Fitting a minibinder to a zinc-ribbon domain-containing protein

A tryptophan sits on a loop of this target, a zinc-ribbon domain-containing protein, offering a broad aromatic surface near a helix that mixes hydrophobic and acidic side chains. The binder is a helical protein of 71 residues. All structures and binding outcomes here come from computation, not measurement.

Target sequence: MSDNYLTVIPTDPYWQPGRDAAERASAALSRILPDDARRGLEAKWHDSVEVVWCGVNLKRILCPRCGAECDPGWWAEAVSQRCDEGFAALVVTVPCCEAETSLNDLVYDWPMGFARFRIEVLYPNRSWLADEELATLADALGHPLRQILIHI

Starting binder: NLIIETLKKIKNILLKAKFYIGFMINYLEEKPTEENLKKVEEFMELLREVYYDLMEKIDEIFKLVEEAKKQ

Predicted complex (target, then binder):
Amino acid sequence: MSDNYLTVIPTDPYWQPGRDAAERASAALSRILPDDARRGLEAKWHDSVEVVWCGVNLKRILCPRCGAECDPGWWAEAVSQRCDEGFAALVVTVPCCEAETSLNDLVYDWPMGFARFRIEVLYPNRSWLADEELATLADALGHPLRQILIHI
Amino acid sequence: NLIIETLKKIKNILLKAKFYIGFMINYLEEKPTEENLKKVEEFMELLREVYYDLMEKIDEIFKLVEEAKKQ
């Protein structure tokens, strides 16, 4: 059986909430989830930025400057090297046009990102949150959010 | 602690392997075209490199554990 997660992360990879904000956002998400999915909900703080990978859903990664497809091998190596340093920086030079950008700003054909905080739900028993639902969570947390459906 | 640092490197090596396998699965699920099969072969070569890097780090762990037992 494959694991499926619904994960929400702040748009700023280095931002973290206080405990009260995380509890408000978790409670809001719990009210949105089907009853049988609430047990899988967990908020997590990380000491350093981690990659929040979307699993086998990701196929293409595009440069935000020129739109060219980034080589996935280059991307995987760039992520691994910065992971060795705890993702202290996410800056990369894209090979297509040699522009400087952030790993967090690359255009992923299936949403994914980088974060020091996440709220995730194992087996959410639903698909993507509606825009209004995501906005409710962001208001409760006090920071803009994005969502990731993870299949691994 | 050198053992912990080496274990962290193993975690990052496995992260690369996870990405390579994910890309290969995605290419094959789309369609096993000649182009996609060629990309899979390229990622399999990268995965072979991961195998050798991993074995080197495992050997390093064994040495560090033996050294720690002497203390």

At the start, the binder's first helix lays Phe19 against the target's Val51, Trp53, Trp75, Ala76 and Val79, and Phe23 against its Leu58, Pro72 and Trp75. Each mutant is made from the incumbent, the best design so far, and compared with it. Mutations always refer to the binder.

What do K18S and L54Y do together? Predicted binding is essentially unchanged, so the incumbent stays. Serine touches the target's Trp53 as lysine did, and position 54 stays off the target. Binder Asn12 gains hydrogen bonds to target Ser80 while binder Leu15 loses hydrophobic contacts, possibly an even trade.

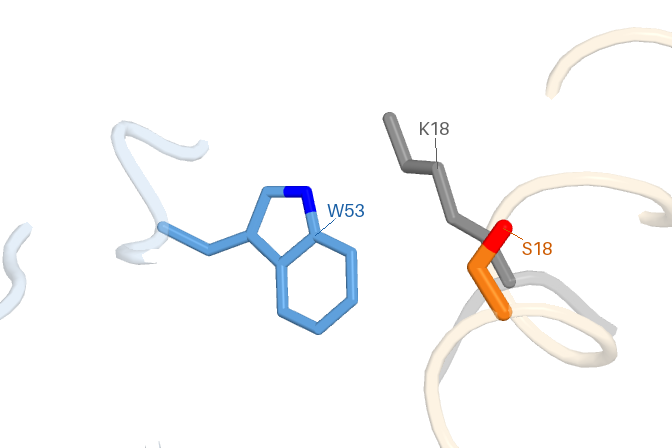
K18S beside target Trp53, with the old side chain gray, the new one orange and the target's residues blue. These views use one predicted model apiece and draw its polar contacts as dashes; only those that persist from model to model count as bonds in the text.

How does a mutant with L2I and D53L fare? The pair is predicted to be harmless, but no improvement, and is set aside. Neither position, one on each helix, holds a lasting contact with the target before or after.

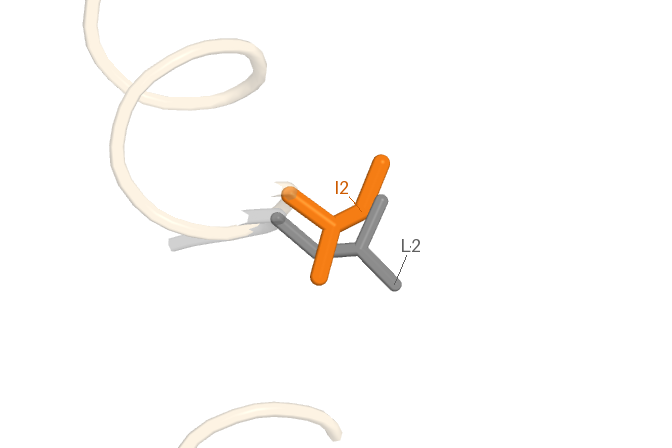
L2I, with no target residue close enough to draw.

What about F23L with N26Q? These are predicted to impair binding, and the mutant cannot be placed reliably. Phe23 covered a hydrophobic patch, and Asn26 hydrogen-bonded to the backbone of target Val56 and Asn57. A smaller leucine or a longer amide could each spoil the fit.

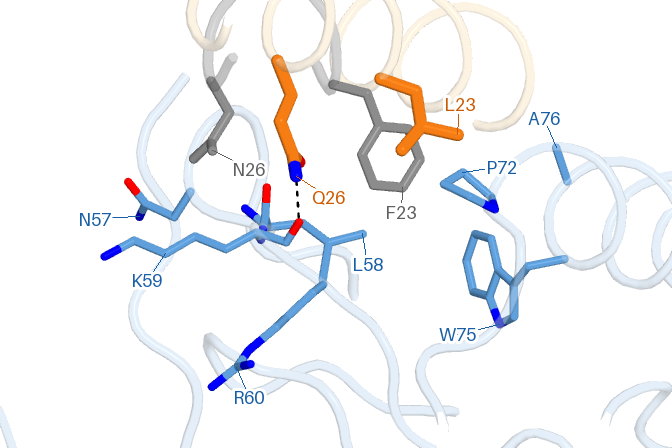
N26Q and F23L, with target residues including Asn57, Leu58, Pro72 and Trp75.

What happens with K18S, E56K and F62Q? The predicted effect is neutral, and the incumbent stands. Ser18 again meets the target's Trp53, while positions 56 and 62, on the second helix, make no regular contact in either form.

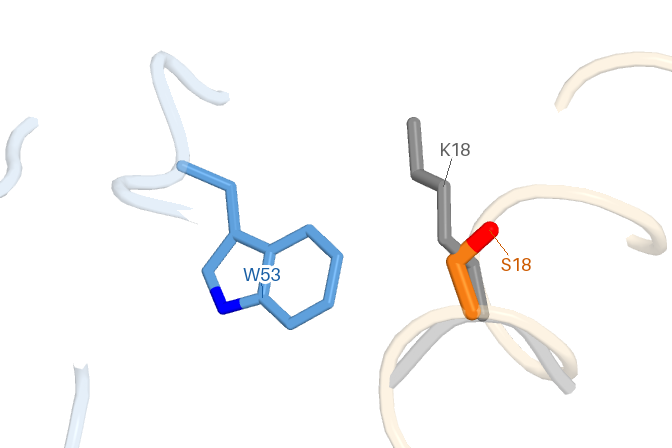
K18S next to target Trp53.

And K18S paired with G22A? This mutant is predicted to boost binding and becomes the incumbent. Ser18 keeps the contact with target Trp53. Gly22 grazed the target's Trp53 and Val56, whereas alanine grazes its Trp53, Gly55 and Leu58. Since earlier K18S mutants were neutral, alanine is the likelier cause, perhaps by steadying the helix and filling a small gap.

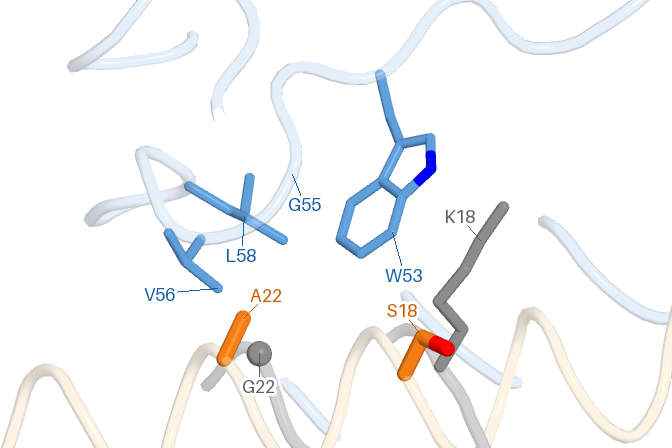
G22A and K18S, with target Trp53, Gly55, Val56 and Leu58.

What comes of K16G, Y27T and L46K? They are expected to hurt badly, leaving no dependable model of the complex. Lys16 formed a salt bridge with target Glu77, while Tyr27 and Leu46 only brushed the target. Glycine removes that charge and tends to loosen helices, though the blame cannot be divided among the three.

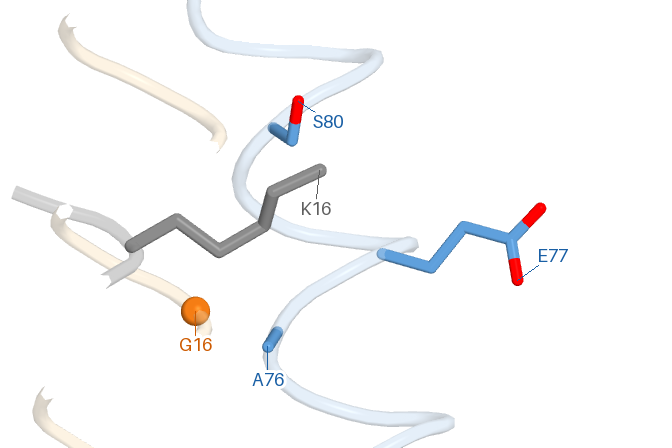
K16G near target Ala76, Glu77 and Ser80.

How do F19L and F23L perform? The predicted effect is strongly negative, and the binder's placement becomes uncertain. The two rings covered the target's hydrophobic surface from Trp53 across Trp75 to Pro72. Leucine is also hydrophobic, but probably lacks the breadth to replace them.

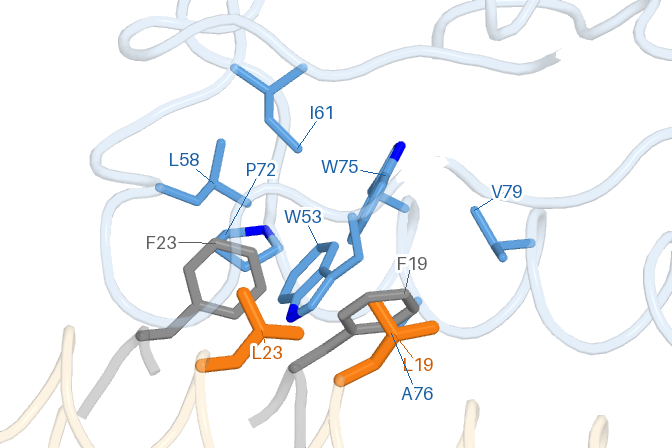
F19L and F23L, with target residues including Trp53, Pro72, Trp75 and Val79.

What follows from F23Y and I25F? They are predicted to diminish binding, with no trustworthy arrangement emerging. Phe23 nestled among target Leu58, Ile61, Pro72 and Trp75, where a hydroxyl may lack room or a partner. Ile25 had no consistent contact in the incumbent, but a bulky ring there could also interfere.

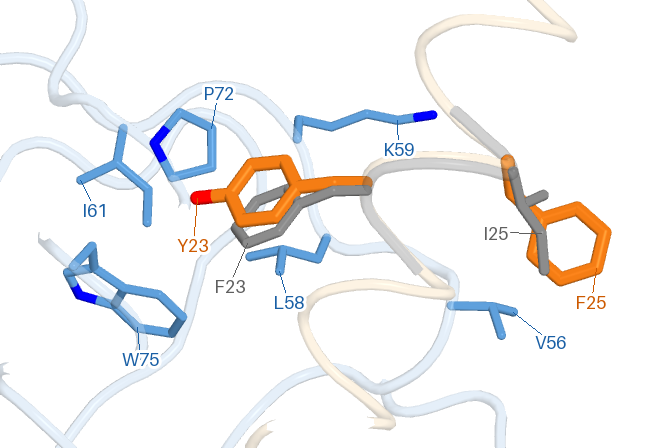
F23Y and I25F, with target residues including Val56, Leu58, Pro72 and Trp75.

What does L37K do alone? It is predicted to be helpful and is carried forward. Neither side chain at this second-helix position engages the target. Elsewhere, binder Ala22 settles against target Leu58, and binder Asn26 loses hydrogen bonds to that loop. The contacts do not explain the gain.

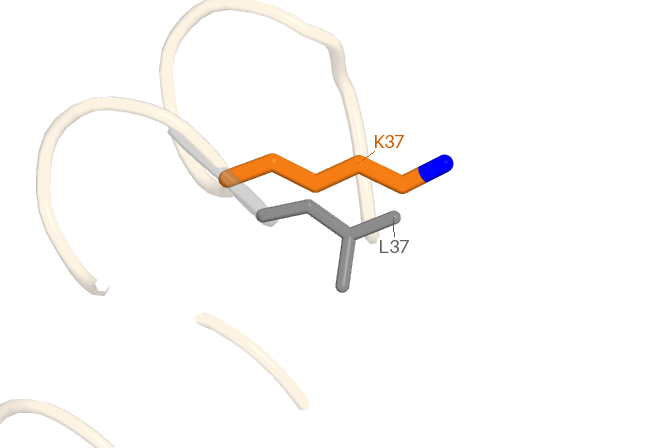
L37K, with no target residue near enough to show.

Where do K16R, F23K and K39Y lead? The combination is predicted to be very harmful, and no reliable complex results. Lys16 and Lys39 formed salt bridges with target Glu77 and Asp71, respectively. Arginine keeps its charge, but tyrosine has none, and lysine at 23 would bring a charge to the hydrophobic patch. That last change is a plausible culprit, though not isolated.

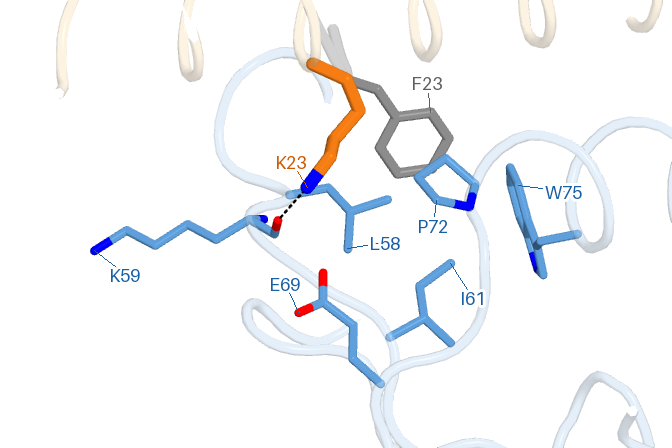
F23K, with target residues including Leu58, Ile61, Pro72 and Trp75.

What is the effect of E30F? It is expected to hurt, and is dropped. Glu30 had no persistent contact in the incumbent, and phenylalanine merely skims target Lys59. The mutation may expose a greasy ring while removing a favorable negative charge near that lysine.

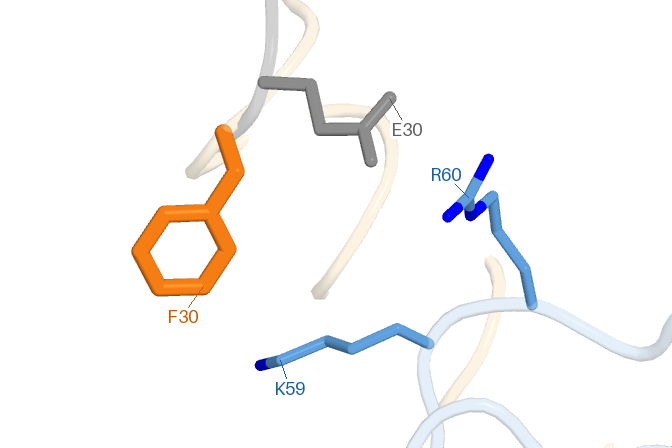
E30F near target Lys59 and Arg60.

How about S18M, A22G and L54M? The predicted effect is negative. Met18 still touches target Trp53, and position 54 remains out of contact. Glycine gives up alanine's contact with target Leu58 and only brushes its Val56. This fits a preference for alanine at 22, although the methionines may contribute.

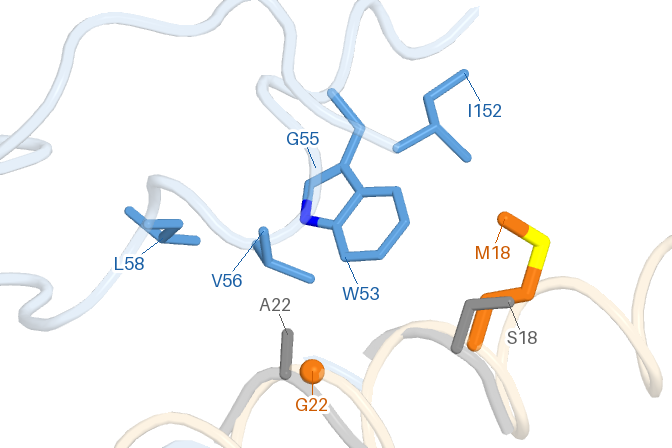
A22G and S18M, with target residues including Trp53, Val56 and Leu58.

What do Y52K and D53L bring? They are predicted to improve binding, giving a new incumbent. Neither position contacts the target steadily before or after, but the binder shifts: its Lys11 forms a salt bridge with target Glu50, and its Leu15 meets target Cys83. D53L appeared earlier in a neutral mutant, which hints at Y52K; both mutations make the binder more positive, which may suit this acidic surface.

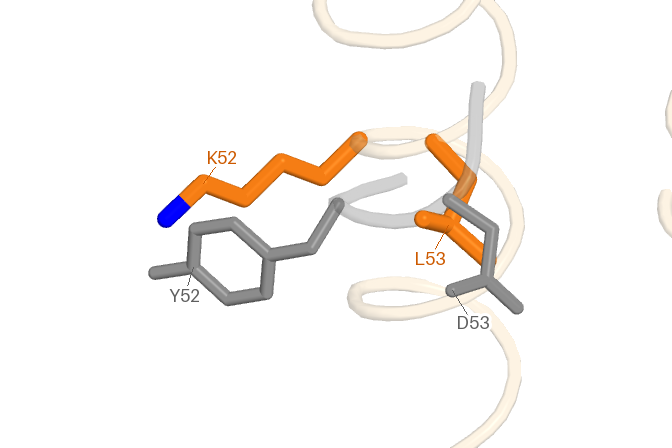
Y52K and D53L, with the old binder laid onto the new pose and no target residue close enough to draw.

What about E49K, E56K and F62Q? This mutant is expected to help, and all three mutations are kept. Positions 49 and 56 stay off the target. Unlike phenylalanine, Gln62 rests against target His46 and hydrogen-bonds to the backbone of its Asp47. Binder Tyr20 also gains a hydrogen bond to target Glu77. E56K and F62Q were part of a neutral mutant earlier, so E49K or the shifted pose may make the difference.

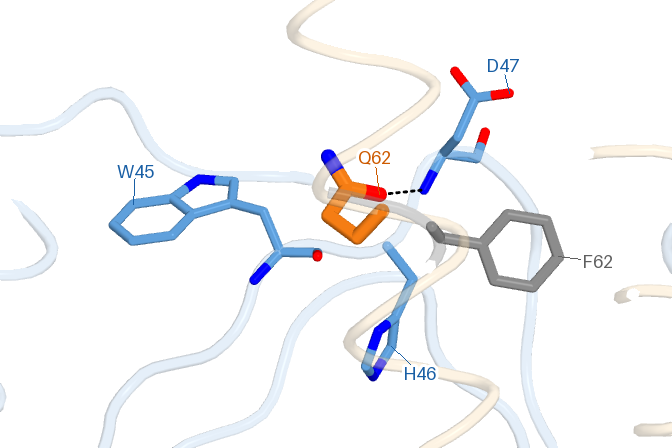
F62Q with target Trp45, His46 and Asp47, the old binder laid onto the new pose.

How does S18I compare? Predicted binding holds level, and serine stays. Isoleucine lies against target Trp53 just as serine did, so extra hydrophobic bulk here seems to add little.

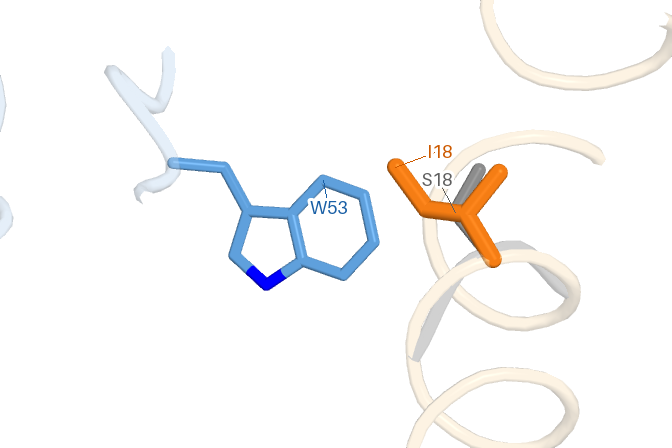
S18I beside target Trp53.

What results from M44Y and M55D? They are predicted to diminish binding sharply. Met44 touched target Val56 and Ile152; tyrosine instead meets its Trp53 and Val56, hydrogen-bonding to the latter's backbone. Met55 made only glancing contacts, whereas aspartate pairs with target Lys44 but sits near the like-charged target Glu50. The binder shifts and its Asn12 loses hydrogen bonds to target Ser80. Bulk, repulsion or both may outweigh the new contacts.

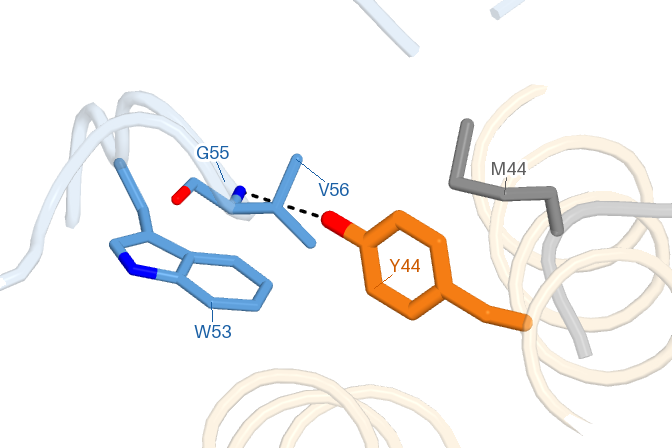
M44Y with target Trp53, Gly55 and Val56, the old binder laid onto the new pose.

What does R48H do? On its own, it is predicted to impair binding severely. Arg48 lay against the target's Met1 and hydrogen-bonded to its backbone, while the shorter histidine holds no contact. The binder moves, breaking the salt bridge from its Lys11 to target Glu50. Arginine's reach and charge probably help secure the pose.

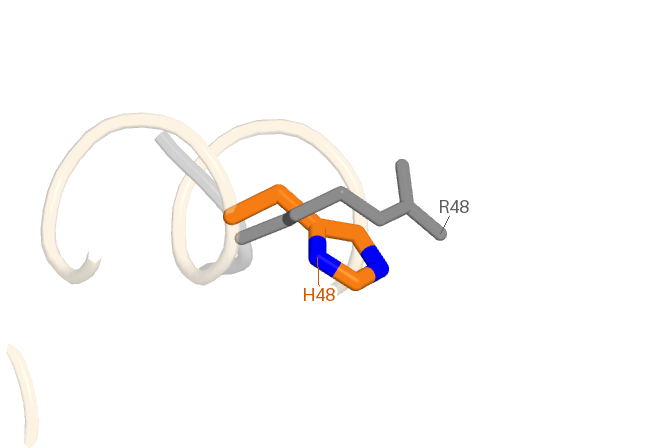
R48H, with the old binder laid onto the new pose and no target residue within drawing range.

And S18M with Q62F? The pair is predicted to be harmful, so the incumbent remains. Met18 keeps touching target Trp53, but phenylalanine loses glutamine's contacts with target His46 and Asp47. The missing hydrogen bond is a reasonable explanation, though methionine at 18 is never tested alone.

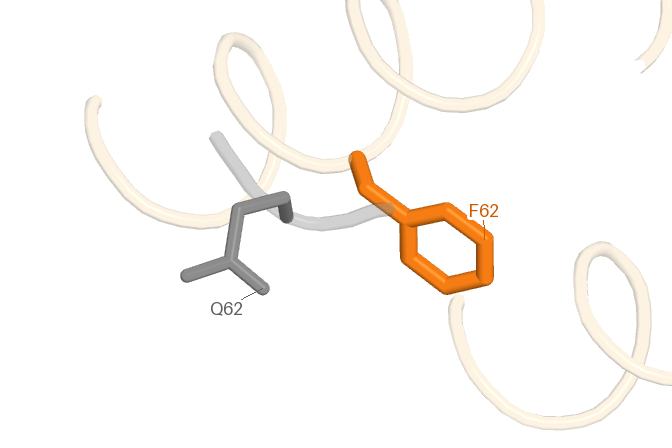
Q62F, with the old binder laid onto the new pose and no target residue close enough to draw.

The best design overall carries K18S, G22A, L37K, E49K, Y52K, D53L, E56K and F62Q. It is predicted to bind far better than the start, with a confidently modelled interface.

Final binder: NLIIETLKKIKNILLKASFYIAFMINYLEEKPTEENKKKVEEFMELLRKVYKLLMKKIDEIQKLVEEAKKQ

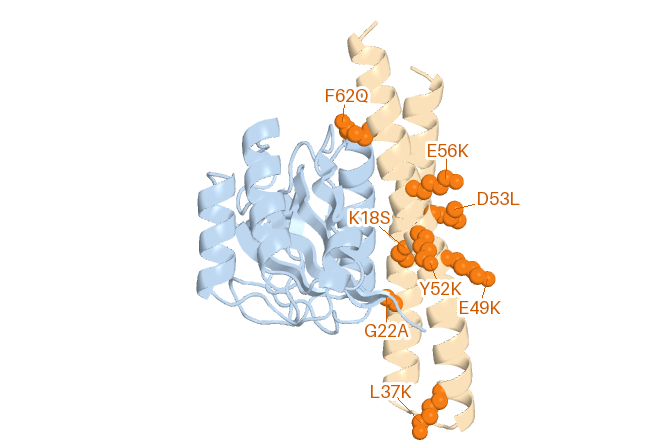
The final complex, target pale blue and binder pale orange, with side chains that differ from the start as orange spheres.

For this target, the predictions favor phenylalanines at binder positions 19 and 23, spread over the hydrophobic surface around target Trp75. Target Trp53 is flanked by the binder's Phe19, Leu47, Tyr51 and a small alanine at 22, while position 18 accepts serine, lysine or isoleucine. Around this core, the favored design pairs Lys11 and Lys16 with target Glu50 and Glu77, and uses the amides of Asn12, Asn26 and Gln62 to reach target backbone. Arg48 has the clearest individual support, and added lysines on the second helix accompany several predicted gains.

The predictions argue against histidine at 48 and phenylalanine at 30. With less certainty, since these changes came in combinations, they also disfavor replacing either central phenylalanine, putting glycine at 16 or 22, restoring phenylalanine at 62, or combining tyrosine at 44 with aspartate at 55.